Fitting a helical minibinder to a Lactobacillus protein-disulfide isomerase

A surface that mixes hydrocarbon side chains with amides, charges and exposed backbone poses an awkward chemical problem. A binder must cover the greasy parts while giving any polar group it buries a substitute for water. The site considered here, formed by helices and loops of a protein-disulfide isomerase from Lactobacillus, is such a surface. All structures and effects on binding described below were predicted by computation, not measured.

The target sequence was: MEISIWMDYACPYCYVDFVRLQKVIQNLDLDKKIYLNIHAAQIDPGAPKTSANTTGQLLAIKDGLTKKEVLQRFETIKELGQNAGVDIKYQDTRNTNTMDAHRLVQWVLHGLKNQDKAVKLANLLFKTYFTENKELADHEVLIDRAYQVGIDKAKTKKMLDSDEYRDLVIEQEDILQDRNINSVPYMVIDGHAYTGIQDENVLKQAITHAFYTVN

The starting binder, 65 residues long, was: MSEEEKAEEEQRRNDEAIEYAYRLLEKKSGKPPSKDTVRRELRYLYSIFLPEELLEYLKRKEKKQ

Here is the predicted structure of the unmutated complex.
Amino acid sequence: MEISIWMDYACPYCYVDFVRLQKVIQNLDLDKKIYLNIHAAQIDPGAPKTSANTTGQLLAIKDGLTKKEVLQRFETIKELGQNAGVDIKYQDTRNTNTMDAHRLVQWVLHGLKNQDKAVKLANLLFKTYFTENKELADHEVLIDRAYQVGIDKAKTKKMLDSDEYRDLVIEQEDILQDRNINSVPYMVIDGHAYTGIQDENVLKQAITHAFYTVN
Amino acid sequence: MSEEEKAEEEQRRNDEAIEYAYRLLEKKSGKPPSKDTVRRELRYLYSIFLPEELLEYLKRKEKKQ
């Protein structure tokens, strides 16, 4: 069975949803029967490669939000992460471009044809951004994280220095536009669409229904 | 609520958010925003707010303008 997920590594709700999805699949013993088709989506395709400011600093000046509302948002997101077993320091992230992070995962998934390493890399990129607060536009960071999941540094550098998989990322984002989807995470499970972060019980019911009902 | 009813309610909420974001962006710039401009703004805001919270934020922001 295939599950499609559109996500960005700079989106905290994507991180929680992706972790929940993997936990549910594992608890159902379906790891070997489910193909996770990871799709790219950028929450800010215009983001710079480096940022002098943290997300907390940028949101503090956003029109229509008080200082208290900004702090409450970060605490709510941190709590969602904690309940899923991850540490989301959203206030300390830097809003930087994620195109090359997406290209890297797409290359591992489709170029190297290695779903296991693509999933491990995606988890590592979320942690790198939200827990370690490193910038995902930094090629040295990306090369190191790919190496940690068993991918050759020279091959990774060559892929990143090229334009490979950029058009695939854009194509995957165009699918969301064609479906009039304005938010991530976005999942398709057994032909049913799920918009936004989902509770584990919803994911369990969707997967169980897809596997254990006659179609 | 059936799965179809849940999907319809989510679509109605999203359509309303589009309308509020469109009006806010139009008022700010003085001209009709493109579909892409509205989509990018919503995608960014959905990284901050849950869907039910975003609509309340947009409604509040429109009243302040």

In the starting model, the binder's second helix ran past the target's Gln177, Asn182, Ser183 and Ile43 and reached Tyr13 and Leu59. The following loop and third helix met the target's Leu65, Glu69 and Arg73. Each trial was built on the best design so far, called the reference, and compared with it.

The first trial combined E10M, Q11E and L45W. The binder's Glu10, Gln11 and Leu45 had only grazed the target's Thr195, Asn180 and Lys62, respectively. Predicted affinity was essentially unchanged, and the starting design remained the reference. Trp45 lay against the target's Leu59 and Lys62, while Met10 and Glu11 found no steady partner. Covering more surface with a large ring brought no net benefit in this combination.

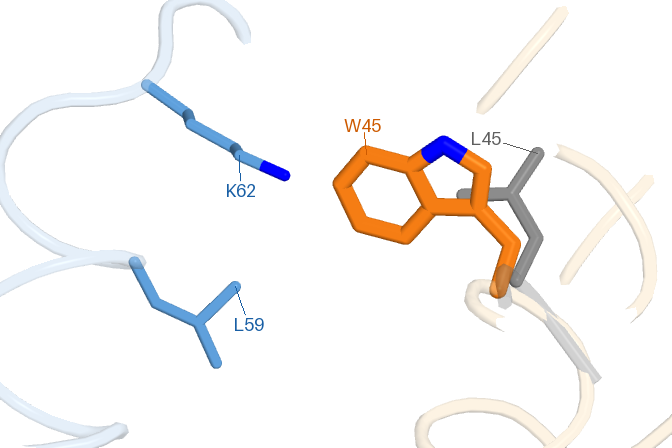
L45W beside the target's Leu59 and Lys62, with the old side chain in gray, the new one in orange and target residues in blue. Here and below, any dashes link polar atoms that lie close in one sampled model; the text follows the consensus of the predictions, so the two can differ.

Trial 2 introduced E10K, Q11F and L50M. Besides the two marginal positions in the first helix, this changed Leu50, which rested on the target's Tyr13. The variant was inferior by the score and was dropped. It could not be placed on the target with confidence, so its contacts offered no explanation and no single substitution could be blamed.

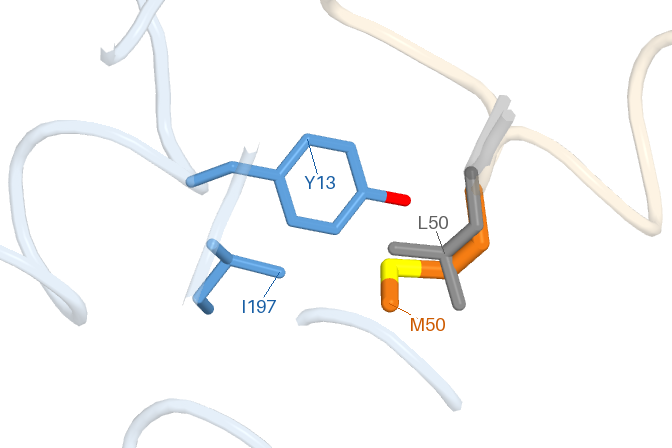
L50M with the target's Tyr13 and Ile197.

Trial 3 made the single substitution I48V. The binder's Ile48 packed against the target's Leu59 and Arg73, and its backbone hydrogen-bonded to Tyr13. Predicted affinity was much higher, and this became the reference. Val48, shorter by one carbon, kept the same partners. Farther away, the binder's Arg39 gained hydrogen bonds to the target's Asn180 and the backbone of Gln177, while its Arg43 exchanged a bond to the Gln42 backbone for a backbone-to-backbone bond with Asn182. The helix may have settled differently, since the local contacts did not explain the gain.

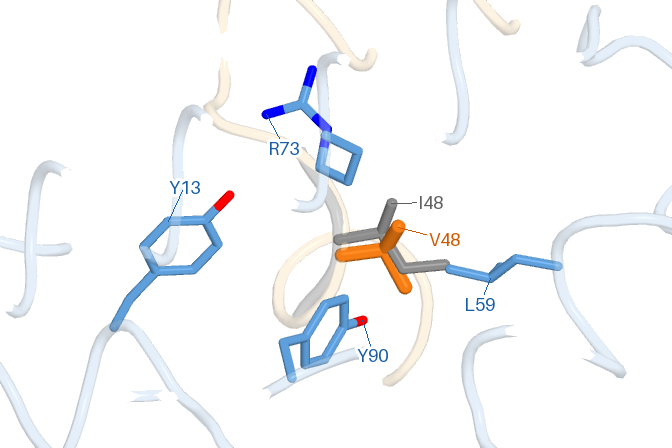
I48V among the target's Tyr13, Leu59, Arg73 and Tyr90.

Trial 4 tested N14R, at a first-helix position where asparagine only brushed the target's Asn180 and Asn182. The modelled interface deteriorated sharply, so the reference stood. Arg14 hydrogen-bonded to the target's Ser183 and touched Thr195, and the binder's Ser47 bonded to Tyr90. However, Arg39 lost its new hydrogen bonds and Tyr46 left the target's Asn182. In this background, the longer side chain seemed to win its contacts at the expense of others.

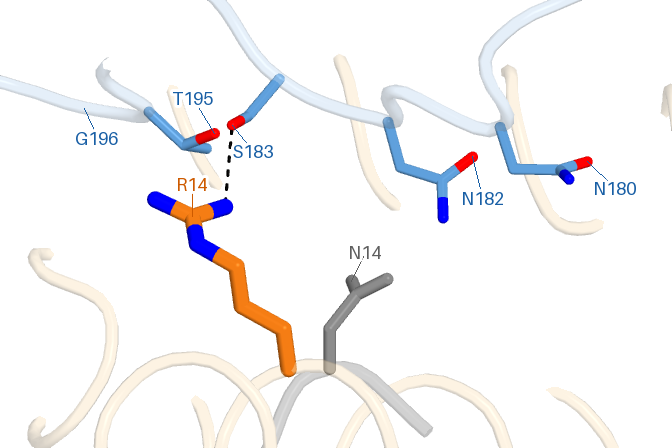
N14R near the target's Asn180, Asn182, Ser183 and Thr195.

In trial 5, N14Q, R39Y and K61E came together. Asn14 was marginal, as was Lys61 near the target's Asp63, whereas Arg39 both packed and hydrogen-bonded at Gln177 and Asn180. The score hardly moved, and none was kept. Tyr39 bonded to the backbone of the target's Gln177 and Ile181 and lay along those residues and Asn182, while Gln14 and Glu61 stayed peripheral. Tyrosine, like arginine, offers a flat surface and a hydrogen-bond donor, which may have let it stand in.

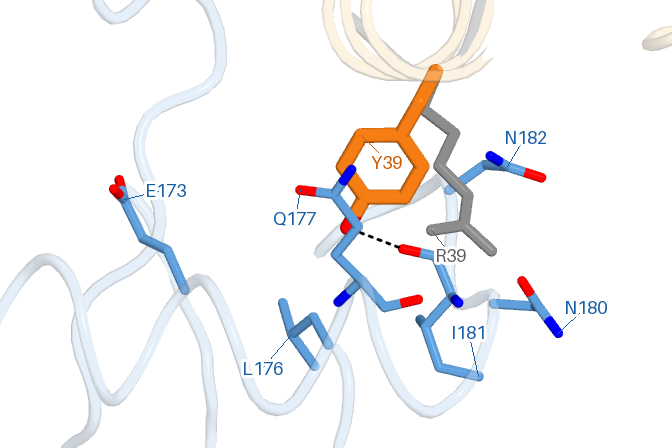
R39Y beside the target's Gln177, Asn180, Ile181 and Asn182.

Trial 6 was R43I. The binder's Arg43 packed on the target's Ile43, which happens to share its number, and bonded backbone to backbone with Asn182. The substitution was predicted to stabilize the complex and joined Val48 in the reference. Isoleucine preserved both interactions and also packed against Asn182. The binder's Arg39 gave up hydrogen bonds but settled against the target's Ile181 and Asn182, Asp36 lost a bond to Gln177, and Tyr44 gained one to Asp63. A compact hydrocarbon probably suited the neighboring target isoleucine better than a long, charged side chain did.

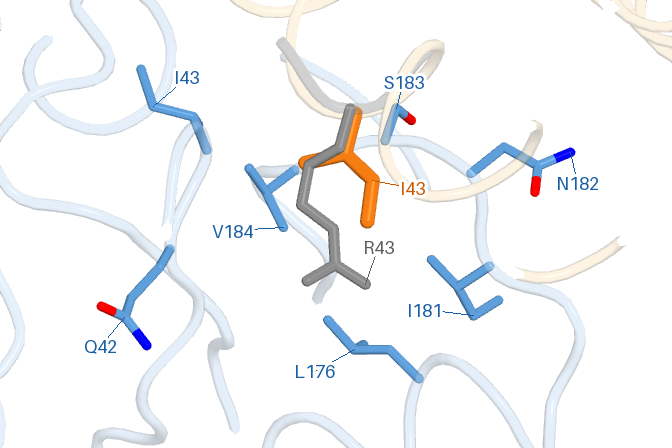
R43I with the target's Gln42, Ile43, Asn182 and Val184.

Trial 7 applied A7I to a first-helix alanine with no steady target contact. Predicted affinity stayed level, and alanine was retained. Ile7 did not engage the target either. Some distant contacts shifted, including loss of the bond between the binder's Tyr44 and the target's Asp63, without net effect.

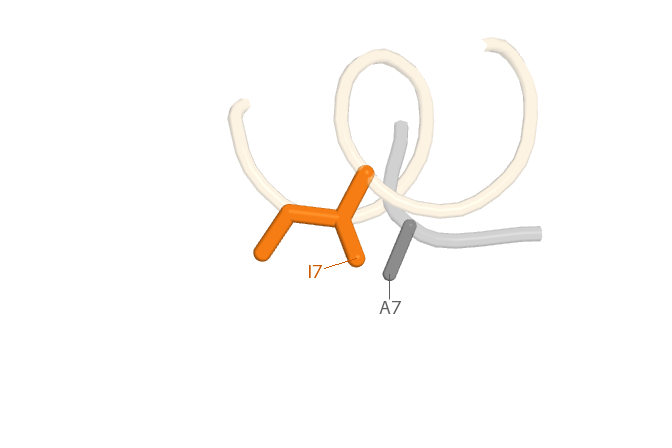
A7I, with no target residue close enough to be drawn.

Trial 8 combined D36E, I43Y and F49N. Asp36 skimmed the target's Gln177, the binder's Ile43 sat against the target's Ile43 and Asn182, and Phe49 lay on Leu65. This was a far poorer predicted binder and was discarded. No reliable placement emerged. Tyrosine might have crowded position 43, and asparagine would be a poor cover for a leucine, but the effects could not be separated.

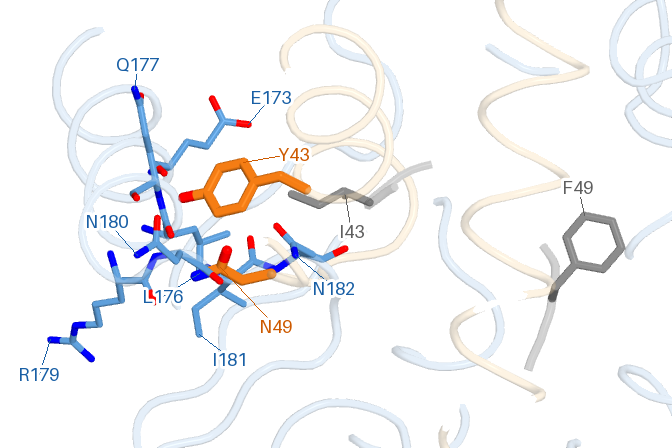
I43Y and F49N, laid onto the reference pose, with target residues including Gln177, Asn180, Ile181 and Asn182.

Trial 9 made the substitution Y46H, where the binder's tyrosine leaned on the target's Ser183. The variant was comparable by the score, so Tyr46 stayed. Histidine lay against the same serine, suggesting that a smaller polar ring could do the job.

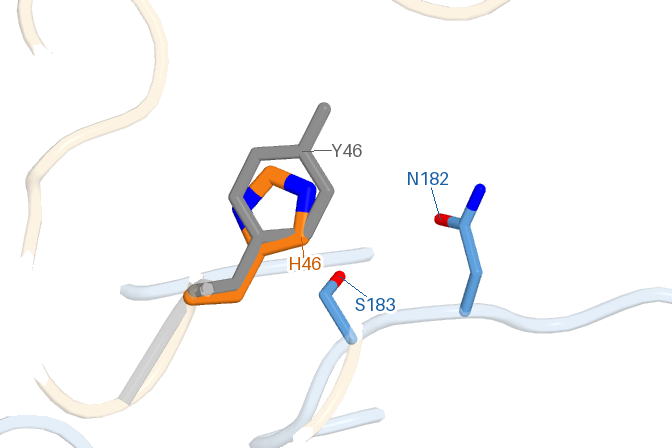
Y46H next to the target's Asn182 and Ser183.

Trial 10 changed the same Ser183-facing tyrosine with Y46F, removing only its hydroxyl. Predicted affinity was lower, and the reference was unchanged. Phe46 still packed on the target's Ser183, so the contacts did not account for the difference. Taken with the histidine result, it suggested that a ring with some polarity suits this hydrophilic loop better than a pure hydrocarbon.

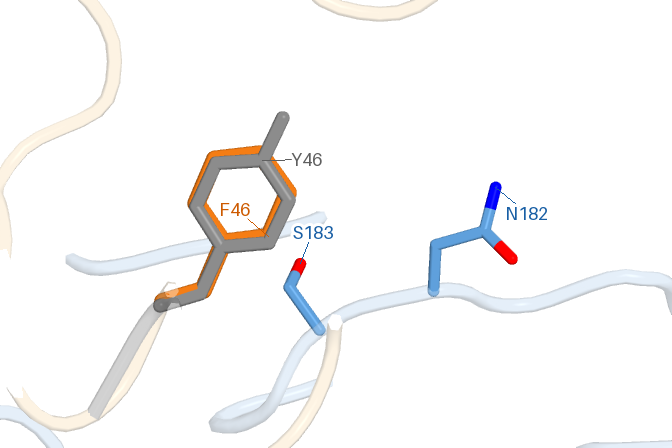
Y46F next to the target's Asn182 and Ser183.

Trial 11 brought together N14R, V48I and Y57L. Asn14 lightly touched the target's Asn182, Val48 packed on Leu59 with its backbone bonded to Tyr13, and Tyr57 lay on Leu65 and bonded to the Asp63 backbone. The modelled interface improved, and all three were carried forward. Arg14 hydrogen-bonded to the target's Ser183, Ile48 kept valine's partners and added Arg73, and Leu57 held only the Leu65 contact. The binder's Tyr44 left Asp63, but Arg39 gained a bond to the Ile181 backbone and Tyr46 packed on Asn182.

No one substitution could take the credit. Arg14 alone had been strongly unfavorable, and Ile48 reversed an earlier gain. Their effects may have depended on the isoleucine now at binder position 43, or on Leu57.

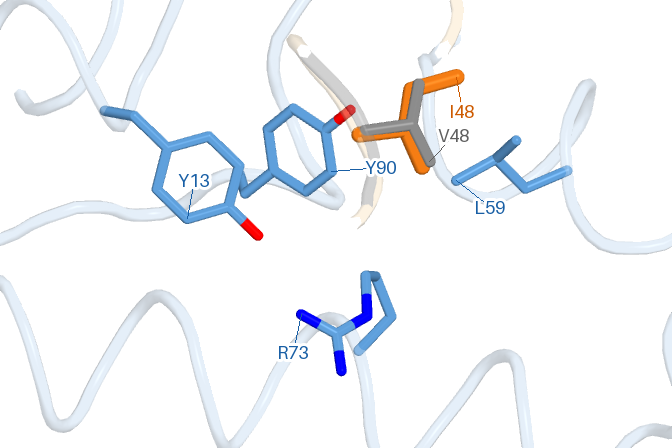
V48I among the target's Tyr13, Leu59, Arg73 and Tyr90.

Trial 12 consisted of A7E, Y46N and R60K. Ala7 had no steady partner, Tyr46 covered the target's Asn182 and Ser183, and Arg60 formed a salt bridge with Glu69 and a hydrogen bond to the Gly64 backbone. The set was predicted to destabilize the complex and was not kept. Glu7 stayed clear, Asn46 touched Ser183 and bonded to the Asn182 backbone, and Lys60 retained only the salt bridge. The binder's Lys35 and Lys61 gained polar contacts, but Arg14 lost the target's Ser183 and Leu57 lost Leu65. Removing the ring at position 46 was one plausible cause.

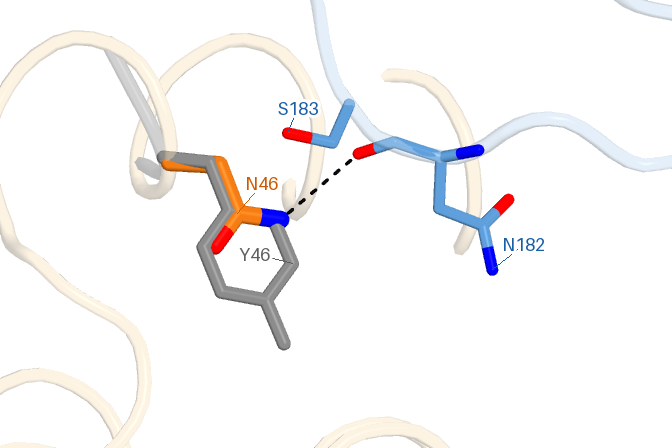
Y46N with the target's Asn182 and Ser183.

Trial 13 tested R60W, replacing the arginine that held the target's Glu69 and Gly64. Predicted affinity was about the same, and Arg60 remained. Trp60 made no lasting contact with the target. The salt bridge therefore seemed to contribute little, as is common for ion pairs exposed to water.

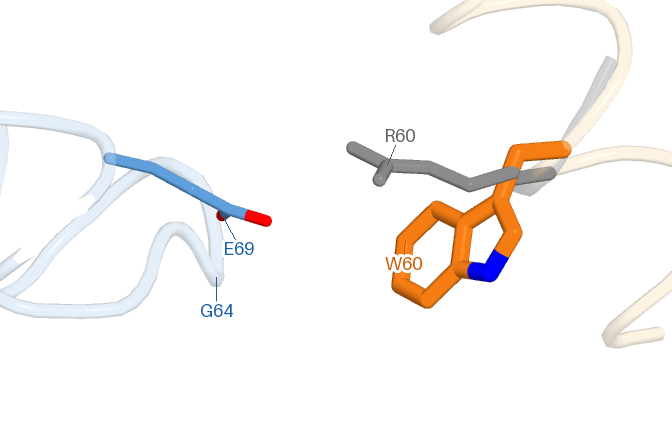
R60W near the target's Gly64 and Glu69.

Trial 14 repeated A7I in the newer background, where Ala7 still lacked a target partner. The score again showed no real difference, and the reference held. Ile7 stayed off the target, and the binder's Arg60 lost its bond to the Gly64 backbone at no evident cost.

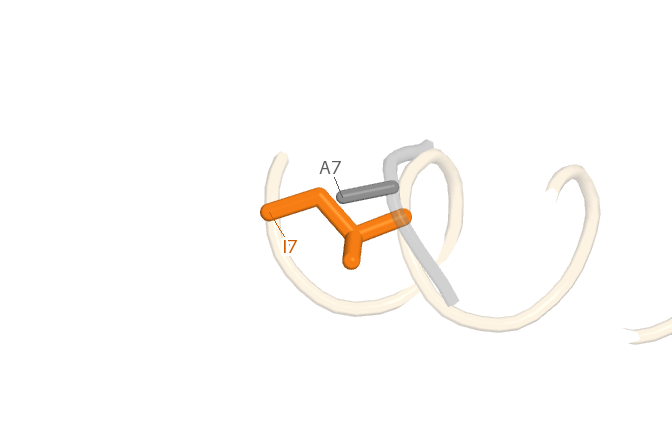
A7I, shown with no target residue near enough to draw.

Trial 15 placed threonines along the second helix with R39T, I43T and S47T. Arg39 spanned the target's Gln177 and Asn180 through Asn182, Ile43 met the target's Ile43 and Asn182, and Ser47 nestled against Cys11 and Ile43. The variant was far inferior by the score and was set aside. Its position on the target was too uncertain to read contacts from. Threonine is short and forms helices poorly, so both lost packing and a weakened helix were possible.

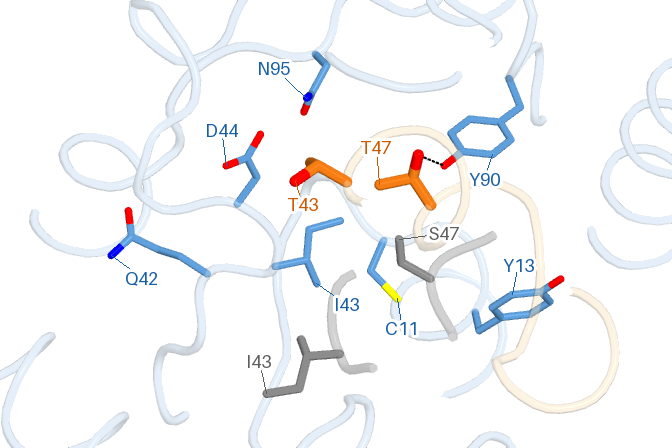
S47T and I43T with target residues including Cys11, Tyr13, Ile43 and Tyr90.

Trial 16 combined D36N, I43L and L57W. Asp36 rested on the target's Gln177, the binder's Ile43 on the target's Ile43 and Asn182, and Leu57 on Leu65. Predicted affinity was much lower, and the substitutions were rejected. Asn36 only grazed Gln177, while Trp57 still covered Leu65. Leu43 kept its backbone bond but left the target's Ile43, packing on Asn182, Ser183 and Val184. Leucine branches farther from the backbone than isoleucine, and that shape may have mattered, although it was not tested alone.

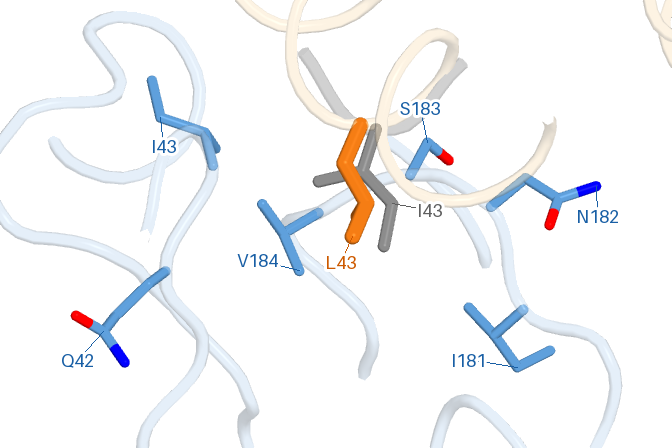
I43L with the target's Ile43, Asn182, Ser183 and Val184.

The best design overall came from trial 11. It differed from the start by N14R, R43I and Y57L, with position 48 back at isoleucine. It was a far better predicted binder than the starting design, and its interface was modelled with confidence.

Its sequence was: MSEEEKAEEEQRRRDEAIEYAYRLLEKKSGKPPSKDTVRRELIYLYSIFLPEELLELLKRKEKKQ

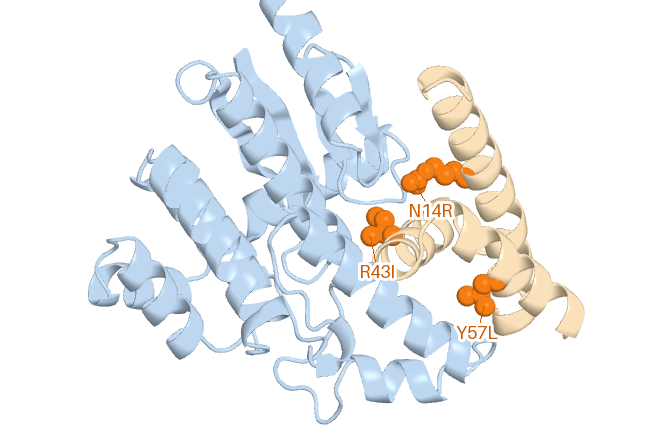
The whole final complex, with the target in pale blue, the binder in pale orange and side chains that differ from the start as orange spheres.

The predictions favored an interface carried by the binder's second helix. Position 43 did best with isoleucine, packed against the target's Ile43 and Asn182 and bonded to the latter through its backbone. Position 39 suited a large hydrogen-bond donor, arginine or perhaps tyrosine, along the target's Gln177 to Asn182. Position 46 preferred a polar ring beside Ser183. Position 48 took valine or isoleucine against Leu59, depending on background, and Arg14 at the target's Ser183 was favored only in combination.

The preferred design also kept a small Ser47 by the target's Cys11, Leu50 on Tyr13, and Phe49 and Leu57 on Leu65, though none of these was tested alone. Binder positions 7 and 60 offered little to gain. The predictions argued against phenylalanine at position 46 and, less directly, against combinations that replaced the binder's Ile43 or disturbed its hydrophobic loop. They did not reliably reward extra hydrogen bonds, and they favored judging each substitution in the sequence that would carry it.